Designing an antibody against a Streptomyces thioredoxin family protein

The target is a thioredoxin family protein from Streptomyces, a member of a group best known for exchanging disulfide bonds. The binder is an antibody Fv, a heavy and a light variable domain. All the structures and binding effects described here are computed by a prediction model; none has been measured. Residues are numbered sequentially along each chain.

Target sequence: MTATADLLAVTDADFEKEVIASPIPVLVEFTASWCSPCRMMLPVLTQLAAERAGALKVLTMDVESNPRTQSDYSVLAMPTLIGFRNGEPITSLVGAVSGLRLREHFAGLL

Starting design: VH: EVQLLESGGGLVQPGGSLRLSCAASGITFDDYFRMYWVRQAPGKGLEWIGSINTGREPSTYYADSAKGRFTISRDNSKNTLYLQMNSLRAEDTAVYYCARDRGYPPTGFALWGQGTLVTVSS VL: DIQMTQSPSSLSASVGDRVTITCQASESNEYSLVAWYQQKPGKAPKLLIYRNSNLESGVPSRFSGSGSGTDFTLTISSLQPEDFATYYCQQSNLFNPKGNTFGGGTKVEIK

Predicted structure:
């Protein structure tokens, strides 16, 4: 299956390559080791990544080790999900949500 | 060194057209950032006109004062930004600057050209 | 479109003075961003502050930005001779591409 239990991570060092320069839309979940709601999102995000393989890139970003990008996108709470297209942020969603609400909010990326 | 150079300004009659260019050196439009046009009437403040990204899929935005009359485009192979201005009016008289966002995320205009003067007068 | 009301439109100050310039956005949300620029006559603007409070590289530490909600402030802690210029705020938004609006400017003059 896709990177189900192991969604790919992005860092401050490779954010430009993996998110900004991506030829397909990217959904980034900003997360932290202390964030229990972030862990609840894992099956939801893993399923979305599998459904949209080749059309959407789904990545995680640990804010504890990546403070530059956290600051750059005003990420104040975890989880925060930000959708990117053509190198630009399109919309964000704060907090853990159902797969249905996730898909409704990010419909413009899907 | 990274540099932006505007050109194409001049005197034009009301109702006329003019095309401005902004040539970039030291950067490549294959990278992903957003380019802006900003104008400043003599003795007045700064006014945002519009923007275009340099990524694969061009995306433009315009201020209300520019919609329908101005078109922003770019040619990545020439690292050049363009502003096509049609149906020009006296109030379009200004120095026109091109500017580049700091980078990702879009936070501020860290790089500016020198400006080119457009005078709309009969 | 968001309007940016900048005040004062001009001020007179002496070298060493603390100078405060304000901008008020007609609306904002948690993704609203403010930048501050310095412009000297005949020159293009120069970026000082981005994302409300971050100092641009090479800008002296006497410049600082602050603010939240709709109210934003540029402070010069001890005015220097090279700081006499016109200052502009600019509002943008991470997700709303039409939010690029400049304030009307503040001319800082020698007293």
């Amino acid at each position: 299956m896709t990177a189900t239990a192991d969604l790919l991570a992005v860092t401050d060092a490779d954010f430009e390559k993996e998110v900004i320069a991506s030829p397909i839309p990217v959904l980034v979940e900003f997360t932290a080791s202390w964030c229990s709601p972030c862990r609840m999102m894992l099956p939801v995000l893993t399923q979305l990544a599998a459904e949209r393989a080749g059309a959407l890139k789904v990545l995680t970003m640990d804010v504890e080790s990546n403070p530059r990008t956290q600051s750059d996108y005003s990420v104040l709470a975890m989880p925060t999900l930000i959708g990117f297209r053509n190198g630009e942020p399109i919309t964000s969603l704060v907090g853990a949500v159902s797969g249905l609400r996730l898909r409704e909010h990010f419909a413009g990326l899907l | 060194e990274v540099q932006l150079l505007e050109s194409g300004g001049g005197l034009v009659q009301p109702g006329g057209s003019l095309r401005l260019s902004c040539a970039a050196s030291g950067i490549t439009f294959d990278d992903y950032f957003r380019m802006y046009w900003v104008r400043q009437a003599p003795g007045k403040g700064l006014e945002w006109i519009g923007s275009i990204n340099t990524g694969r899929e061009p995306s433009t935005y315009y201020a209300d004062s520019a919609k329908g009359r101005f078109t922003i485009s770019r040619d990545n192979s020439k690292n050049t930004l363009y502003l096509q201005m049609n149906s020009l009016r006296a109030e379009d008289t200004a120095v026109y600057y091109c500017a580049r966002d700091r980078g990702y995320p879009p936070t501020g205009f860290a790089l500016w050209g020198q400006g080119t003067l457009v005078t709309v007068s009969s | 479109d968001i309007q940016m009301t900048q005040s004062p439109s001009s001020l007179s100050a002496s070298v060493g003075d603390r100078v405060t310039i304000t901008c008020q956005a007609s609306e904002s949300n948690e993704y609203s961003l403010v930048a501050w620029y310095q412009q000297k006559p005949g020159k293009a603007p120069k970026l000082l502050i981005y994302r409300n409070s971050n100092l641009e590289s090479g800008v002296p530490s006497r410049f600082s930005g602050s603010g939240s909600g709709t109210d934003f402030t540029l402070t010069i802690s001890s005015l220097q001779p090279e700081d006499f210029a016109t200052y502009y705020c600019q509002q943008s938004n991470l997700f709303n591409p039409k939010g690029n609006t400049f304030g009307g400017g503040t001319k800082v003059e020698i007293k």

The site poses a mixed chemical problem. Target E16, D72 and E88 bring negative charge, while I20, A21, Y73, I82, P89 and I90 offer greasy or aromatic surface. A binder has to answer the acids without giving up the nonpolar contact between them. In the starting model, heavy R34 forms a salt bridge with target E88, and light R51 does the same with D72. Heavy Y32 and Y104 cover I20, and light F95 lies against the strand running from P89 to S92. One visible flaw is heavy D31, which sits close to E16 with the same charge. This starting design is the first baseline.

Step 1. Two neighbors in light CDR3 change together: L94I and F95Y. In the baseline, light L94 rests on target Y73, and light F95 covers I82, P89, I90, T91 and S92. The double mutant is expected to be a much weaker binder, so the baseline stays. The model does not settle on a placement for it, which leaves no new contacts to compare. One possible reason is that tyrosine's added hydroxyl suits this largely nonpolar contact poorly, but the pair cannot be separated.

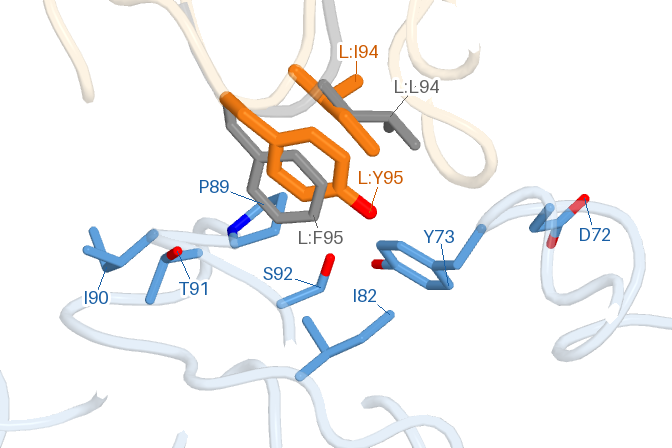
Light L94I and F95Y laid onto the earlier design's pose, with the old side chains gray, the new ones orange, and target residues D72, Y73, I82, P89, I90, T91 and S92 blue. The close-ups each come from a single predicted structure, whose polar contacts are dashed; the text follows the consensus of the predictions, so the two can differ.

Step 2. Four heavy-chain mutations arrive at once: R34H in CDR1, G55N in CDR2, and Y104H and P105K in CDR3. Before the change, R34 pairs with target E88, G55 only grazes N86, Y104 covers F15, E16 and I20, and P105 sits against D72 and Y73. A weaker binder is expected, and none of the four is kept. H34 still hydrogen-bonds to E88, and N55 gains hydrogen bonds and packing at N86. H104, however, keeps only I20, and K105 has little more than a glancing touch on D72. The lost CDR3 contact may outweigh the gain at N86, though the four effects remain tangled.

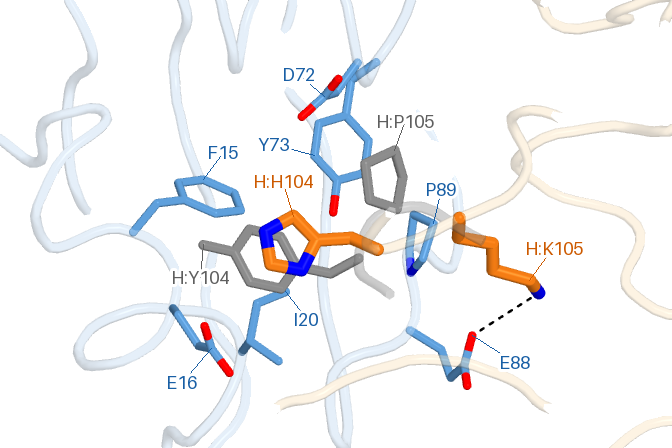
Heavy Y104H and P105K near target residues F15, E16, I20, D72, Y73, E88 and P89.

Step 3. The light chain takes Y31E in CDR1 and L94A in CDR3. Light Y31 hydrogen-bonds to target S92, and L94 lies on Y73. The prediction is a much weaker binder, and the baseline is unchanged. Again the model finds no dependable arrangement, so the new side chains cannot be assigned contacts. Alanine offers less nonpolar surface than leucine, and glutamate brings negative charge to an acidic site; either could contribute.

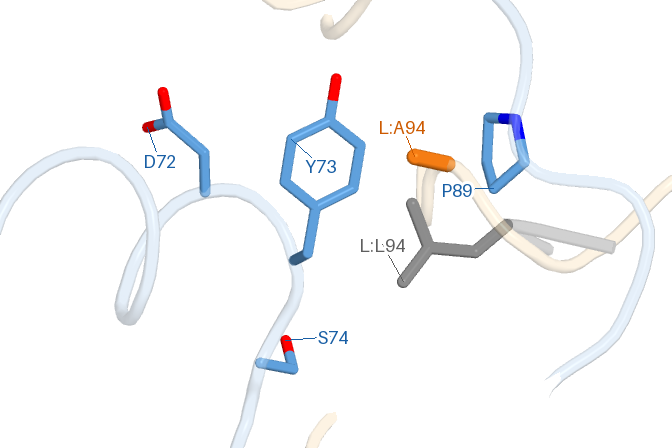
Light L94A near target residues D72, Y73, S74 and P89.

Step 4. Four mutations are combined: heavy N53S in CDR2, heavy T107S in CDR3, light L33R in CDR1 and light L94I in CDR3. Heavy N53 only brushes target N86 and E88, heavy T107 and light L33 have no steady contact, and light L94 sits on Y73. This version is expected to be a stronger binder, and all four mutations carry forward into a new baseline. Light R33 now hydrogen-bonds to S74 and to the backbone of D72, while I94 touches both Y73 and P89. Heavy S53 packs against E88; S107 still touches nothing steadily. The new polar contacts of R33 are a plausible source of the gain, but the credit belongs to the group. L94I also appeared in step 1, so its company evidently matters.

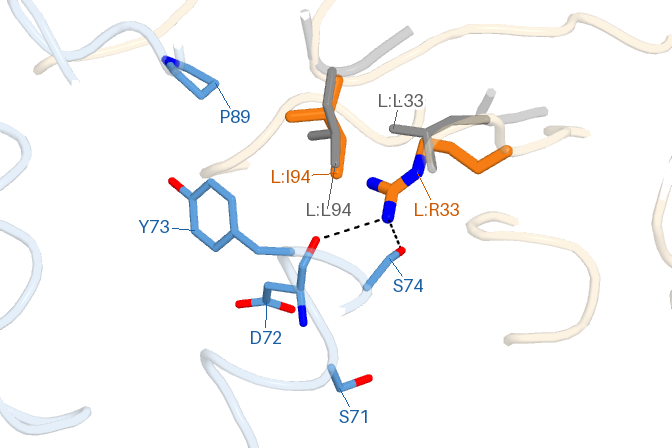
Light L33R and L94I near target residues S71, D72, Y73, S74 and P89.

Step 5. A single mutation, heavy P105A, alters CDR3, where P105 packs on target D72 and Y73. The mutant is predicted to be the stronger binder, and A105 joins the baseline. Its own contact shrinks to Y73, yet other residues gain: heavy Y32 reaches E16, heavy Y61 reaches E88, and light R51 hydrogen-bonds to the backbone of S71. Perhaps the smaller side chain lets its neighbors settle more closely.

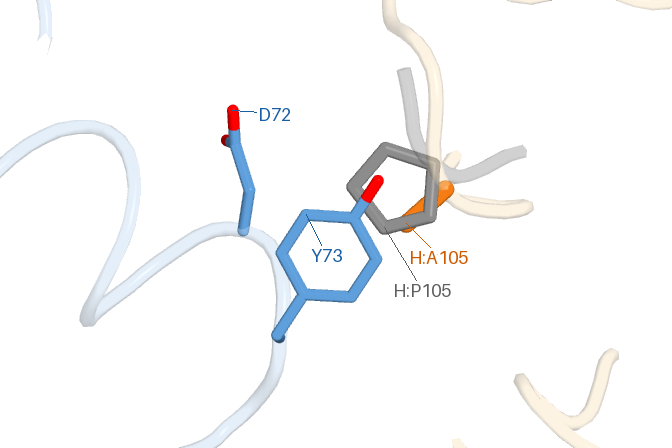
Heavy P105A near target residues D72 and Y73.

Step 6. Heavy S53N, in CDR2, comes with light P97K, in CDR3. Heavy S53 packs on target E88, and light P97 has no steady contact. Together they are expected to give a stronger binder, and both enter the baseline. Heavy N53, the residue originally found here, now hydrogen-bonds to E88 as well as packing on it; K97 makes no steady contact. Elsewhere, heavy A105 gains D72 and light Y31 packs on S92, while heavy Y32 loses E16, heavy Y61 loses E88 and light F95 loses I82. Asparagine's polar amide suits the acidic partner, but K97 may also contribute.

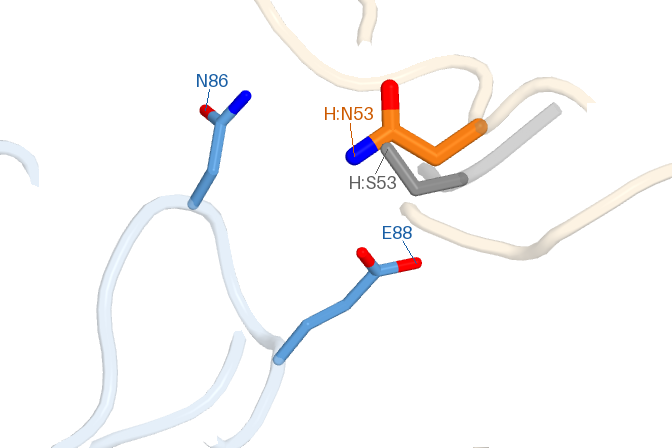
Heavy S53N near target residues N86 and E88.

Step 7. Heavy Y104D is the only change, in CDR3. Y104 hydrogen-bonds to target E16 and packs on E16 and I20. With aspartate there, binding is predicted to be much weaker, and Y104 stays. The whole pose shifts, D104 ends up close to D72, and light R51 loses its packing on D72 and its hydrogen bond to the S71 backbone. Putting one acid beside another, in place of a broad aromatic ring, probably explains much of the loss.

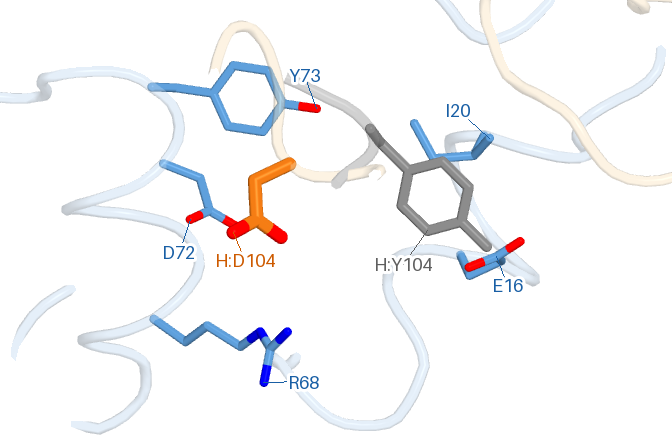
Heavy Y104D near target residues E16, I20, R68, D72 and Y73.

Step 8. Light R33E reverses a charge in CDR1. R33 hydrogen-bonds to target S74 and to the backbone of D72. The mutant is expected to be a far weaker binder, so R33 remains. E33 keeps the hydrogen bond to S74 but loses the one to D72. Light I94 also leaves P89 and light Y31 stops packing on S92, although light F95 gains I82 and K97 reaches E88. A negative side chain near D72 is a likely penalty.

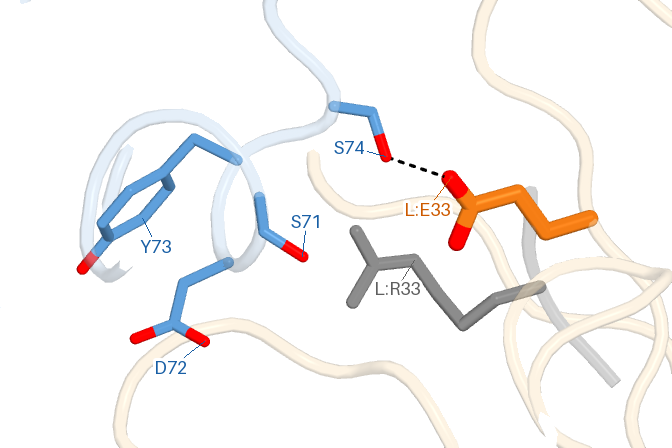
Light R33E near target residues S71, D72, Y73 and S74.

Step 9. Four light-chain mutations come together: R33P in CDR1, with N96D, K97F and G99A in CDR3. R33 holds target S74 and the D72 backbone, N96 barely meets E88, and K97 and G99 have no steady contact. The combination is predicted to bind much more weakly, and it is dropped. P33, D96 and A99 make no steady contact, while F97 packs on E88. Heavy S59 gains a hydrogen bond to E88, and light Y31 trades its packing on S92 for S74. Proline cannot replace arginine's charged, polar side chain, which may account for part of the loss; the other three mutations blur the picture.

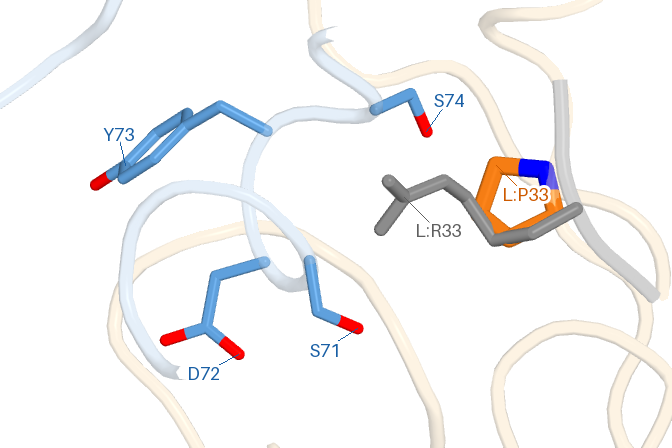
Light R33P near target residues S71, D72, Y73 and S74.

Step 10. Heavy Y32R in CDR1 and R56K in CDR2 join light I94Y and F95W in CDR3. Heavy Y32 covers target I20 and A21, while heavy R56 packs on P23 and hydrogen-bonds to its backbone. Light I94 touches Y73 and P89; light F95 touches P89, I90 and T91. The quadruple mutant is expected to be a much weaker binder, leaving the baseline in place. No trustworthy pose emerges. Larger side chains at light 94 and 95 may crowd the site, but no single mutation can be blamed.

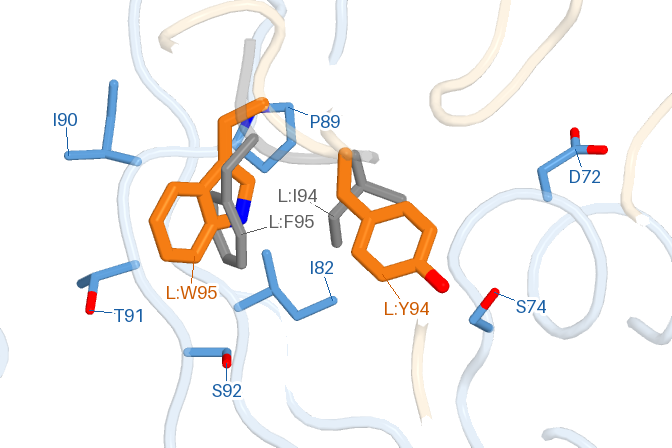
Light I94Y and F95W laid onto the earlier design's pose, near target residues D72, S74, I82, P89, I90, T91 and S92.

Step 11. Heavy Y32L stands alone, in CDR1, where Y32 packs on target I20 and A21. The result is expected to be a weaker binder, and Y32 stays. L32 keeps I20 but loses A21. Heavy N53 and the backbone of heavy R56 gain hydrogen bonds to N86, and light F95 gains I82, while light Y31 no longer packs on S92. Leucine is nonpolar but smaller than tyrosine and lacks its aromatic ring, which fits the reduced coverage.

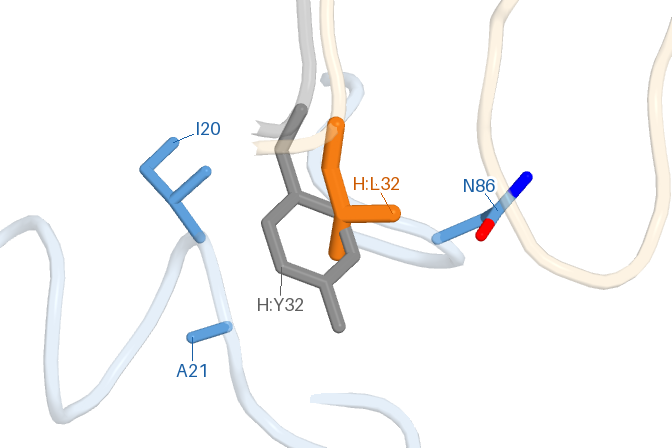
Heavy Y32L near target residues I20, A21 and N86.

Step 12. The light chain changes at four positions: Y31S in CDR1, and I94V, F95Y and N96H in CDR3. Y31 hydrogen-bonds to and packs on target S92, I94 sits on Y73 and P89, F95 covers P89, I90 and T91, and N96 just grazes E88. Binding is predicted to be far weaker, so the baseline holds. V94 and H96 keep the earlier contacts, and Y95 even adds a hydrogen bond to S92, but S31 touches nothing steadily. Serine's small side chain cannot stand in for tyrosine's ring, making Y31S a reasonable suspect rather than a proven cause.

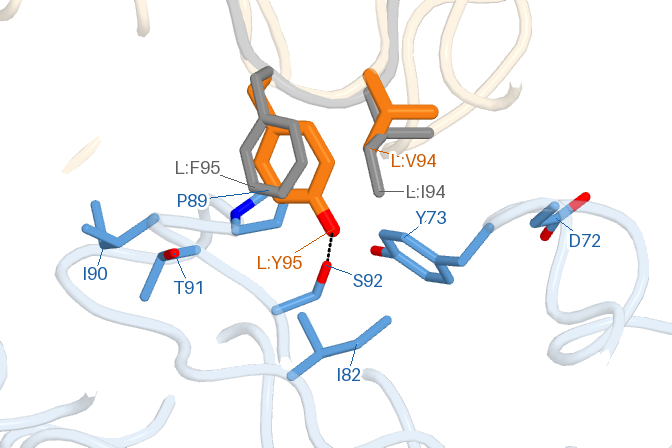
Light I94V and F95Y near target residues D72, Y73, I82, P89, I90, T91 and S92.

Step 13. Heavy Y32F is combined with light E30M and Y31H in CDR1 and light F95Y in CDR3. Heavy Y32 packs on target I20 and A21; light E30 only skims S74, L76 and V94. Light Y31 engages S92, and F95 covers P89, I90 and T91. A much weaker binder is expected, and nothing carries over. The model offers no reliable pose, so the contacts cannot explain which substitution does the damage.

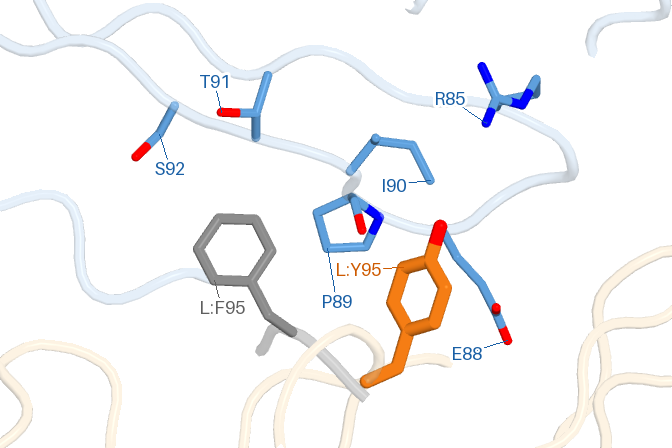
Light F95Y laid onto the earlier design's pose, near target residues R85, E88, P89, I90, T91 and S92.

Step 14. Light Y31E now occurs by itself. Y31 packs on target S92 and hydrogen-bonds to it. The mutant is predicted to be a much weaker binder, and Y31 is retained. E31 makes no steady contact, light I94 loses both Y73 and P89, and heavy A105 loses D72; a new backbone hydrogen bond from heavy R56 to N86 does not compensate. Glutamate lacks the aromatic surface of tyrosine, a likely part of the problem.

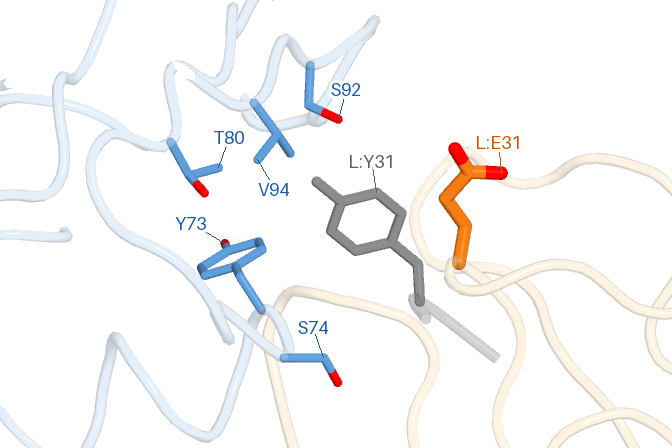
Light Y31E near target residues Y73, S74, T80, S92 and V94.

Step 15. Light R33D in CDR1 is paired with light F95P in CDR3. R33 hydrogen-bonds to target S74 and the D72 backbone, and F95 packs on P89, I90 and T91. Together they are expected to make a far weaker binder, and the baseline does not move. No confident arrangement is available to inspect. Negative charge near D72 and the loss of an aromatic ring are both plausible causes.

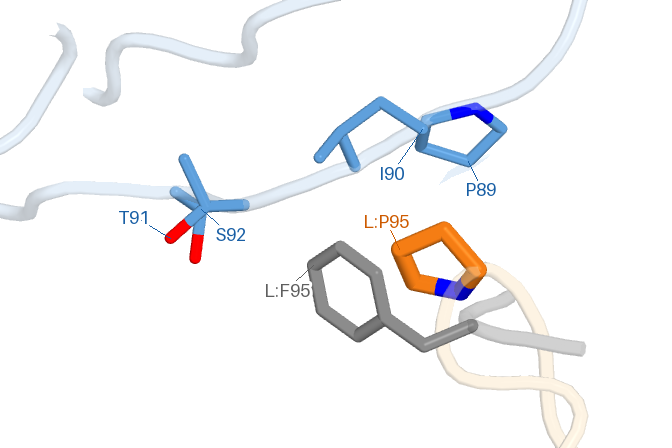
Light F95P laid onto the earlier design's pose, near target residues P89, I90, T91 and S92.

Step 16. Heavy R34K, in CDR1, accompanies light R51S, in CDR2. Heavy R34 forms a salt bridge with target E88. Light R51 forms one with D72, packs on S71 and D72, and hydrogen-bonds to the S71 backbone. The pair is predicted to be a much weaker binder and is not adopted. K34 preserves its salt bridge, but S51 has no steady contact. Uncharged serine cannot pair with D72, so R51S is the likelier culprit, without clearing R34K.

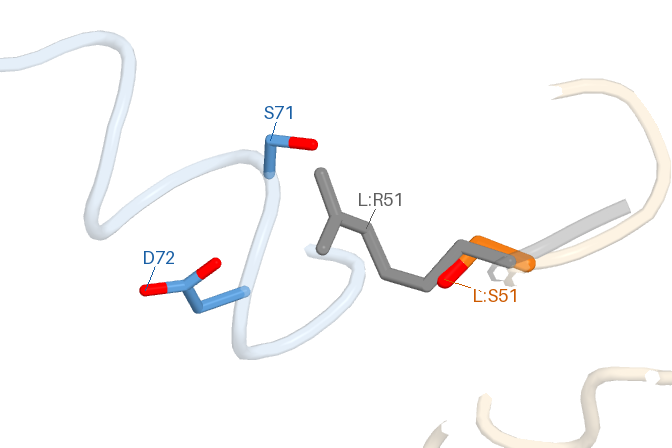
Light R51S near target residues S71 and D72.

Step 17. Heavy D101N, in CDR3, joins three light-chain mutations: E30I in CDR1, S53T in CDR2 and I94L in CDR3. Heavy D101 and light S53 have no steady contact, light E30 only skims target S74, L76 and V94, and light I94 packs on Y73 and P89. This version is expected to be a weaker binder, and the baseline survives. L94 keeps both contacts, while the other three new residues make none that is steady. Heavy A105 and light R51 lose packing on D72, and light Y31 loses its packing on S92. The contacts do not show which mutation is responsible.

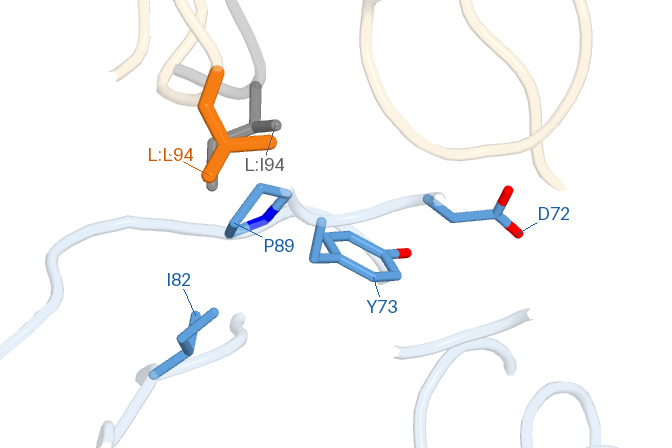
Light I94L near target residues D72, Y73, I82 and P89.

The best design overall is therefore the baseline set in step 6. Relative to the start, it carries heavy P105A and T107S, and light L33R, L94I and P97K; heavy 53 is asparagine again. It is predicted to be a far stronger binder than the starting design.

Final design: VH: EVQLLESGGGLVQPGGSLRLSCAASGITFDDYFRMYWVRQAPGKGLEWIGSINTGREPSTYYADSAKGRFTISRDNSKNTLYLQMNSLRAEDTAVYYCARDRGYAPSGFALWGQGTLVTVSS VL: DIQMTQSPSSLSASVGDRVTITCQASESNEYSRVAWYQQKPGKAPKLLIYRNSNLESGVPSRFSGSGSGTDFTLTISSLQPEDFATYYCQQSNIFNKKGNTFGGGTKVEIK

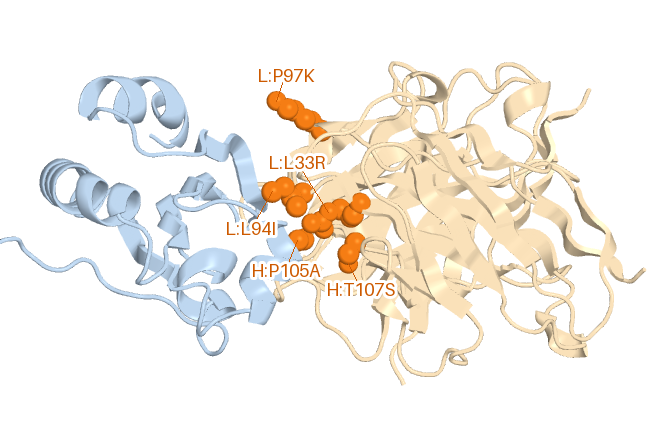
The whole final complex, with the target pale blue, the binder pale orange, and the side chains that differ from the start shown as orange spheres.

What this target wants from a binder, according to the predictions, is positive charge facing its acids and aromatic or nonpolar surface between them. Light R51 answers D72 and heavy R34 answers E88. Lysine at heavy 34 keeps the salt bridge, but it appears only in a losing pair, so its own effect is unknown. Light 33 favors arginine over glutamate, and proline and aspartate there also occur only in weaker combinations.

Tyrosine is the favored residue at three positions. At heavy 104 it serves E16 and I20, at heavy 32 it covers I20 and A21, and at light 31 it engages S92. The single mutations Y104D, Y32L and Y31E all lower predicted binding, the first and last severely. Light F95 covers P89, I90 and T91; tyrosine, tryptophan and proline there each appear only in losing groups, so keeping phenylalanine is prudent, not proven. Light 94 suits a mid-sized nonpolar side chain: isoleucine is in the best design, while valine and leucine keep its contacts but come in weaker combinations.

Heavy 105 favors small alanine over proline. Asparagine at heavy 53 can hydrogen-bond to E88, though its separate benefit is unresolved. Above all, the predictions favor keeping new negative charge away from this acidic site, especially at heavy 104 and light 31 and 33, and not trading a well-placed aromatic ring for a smaller side chain.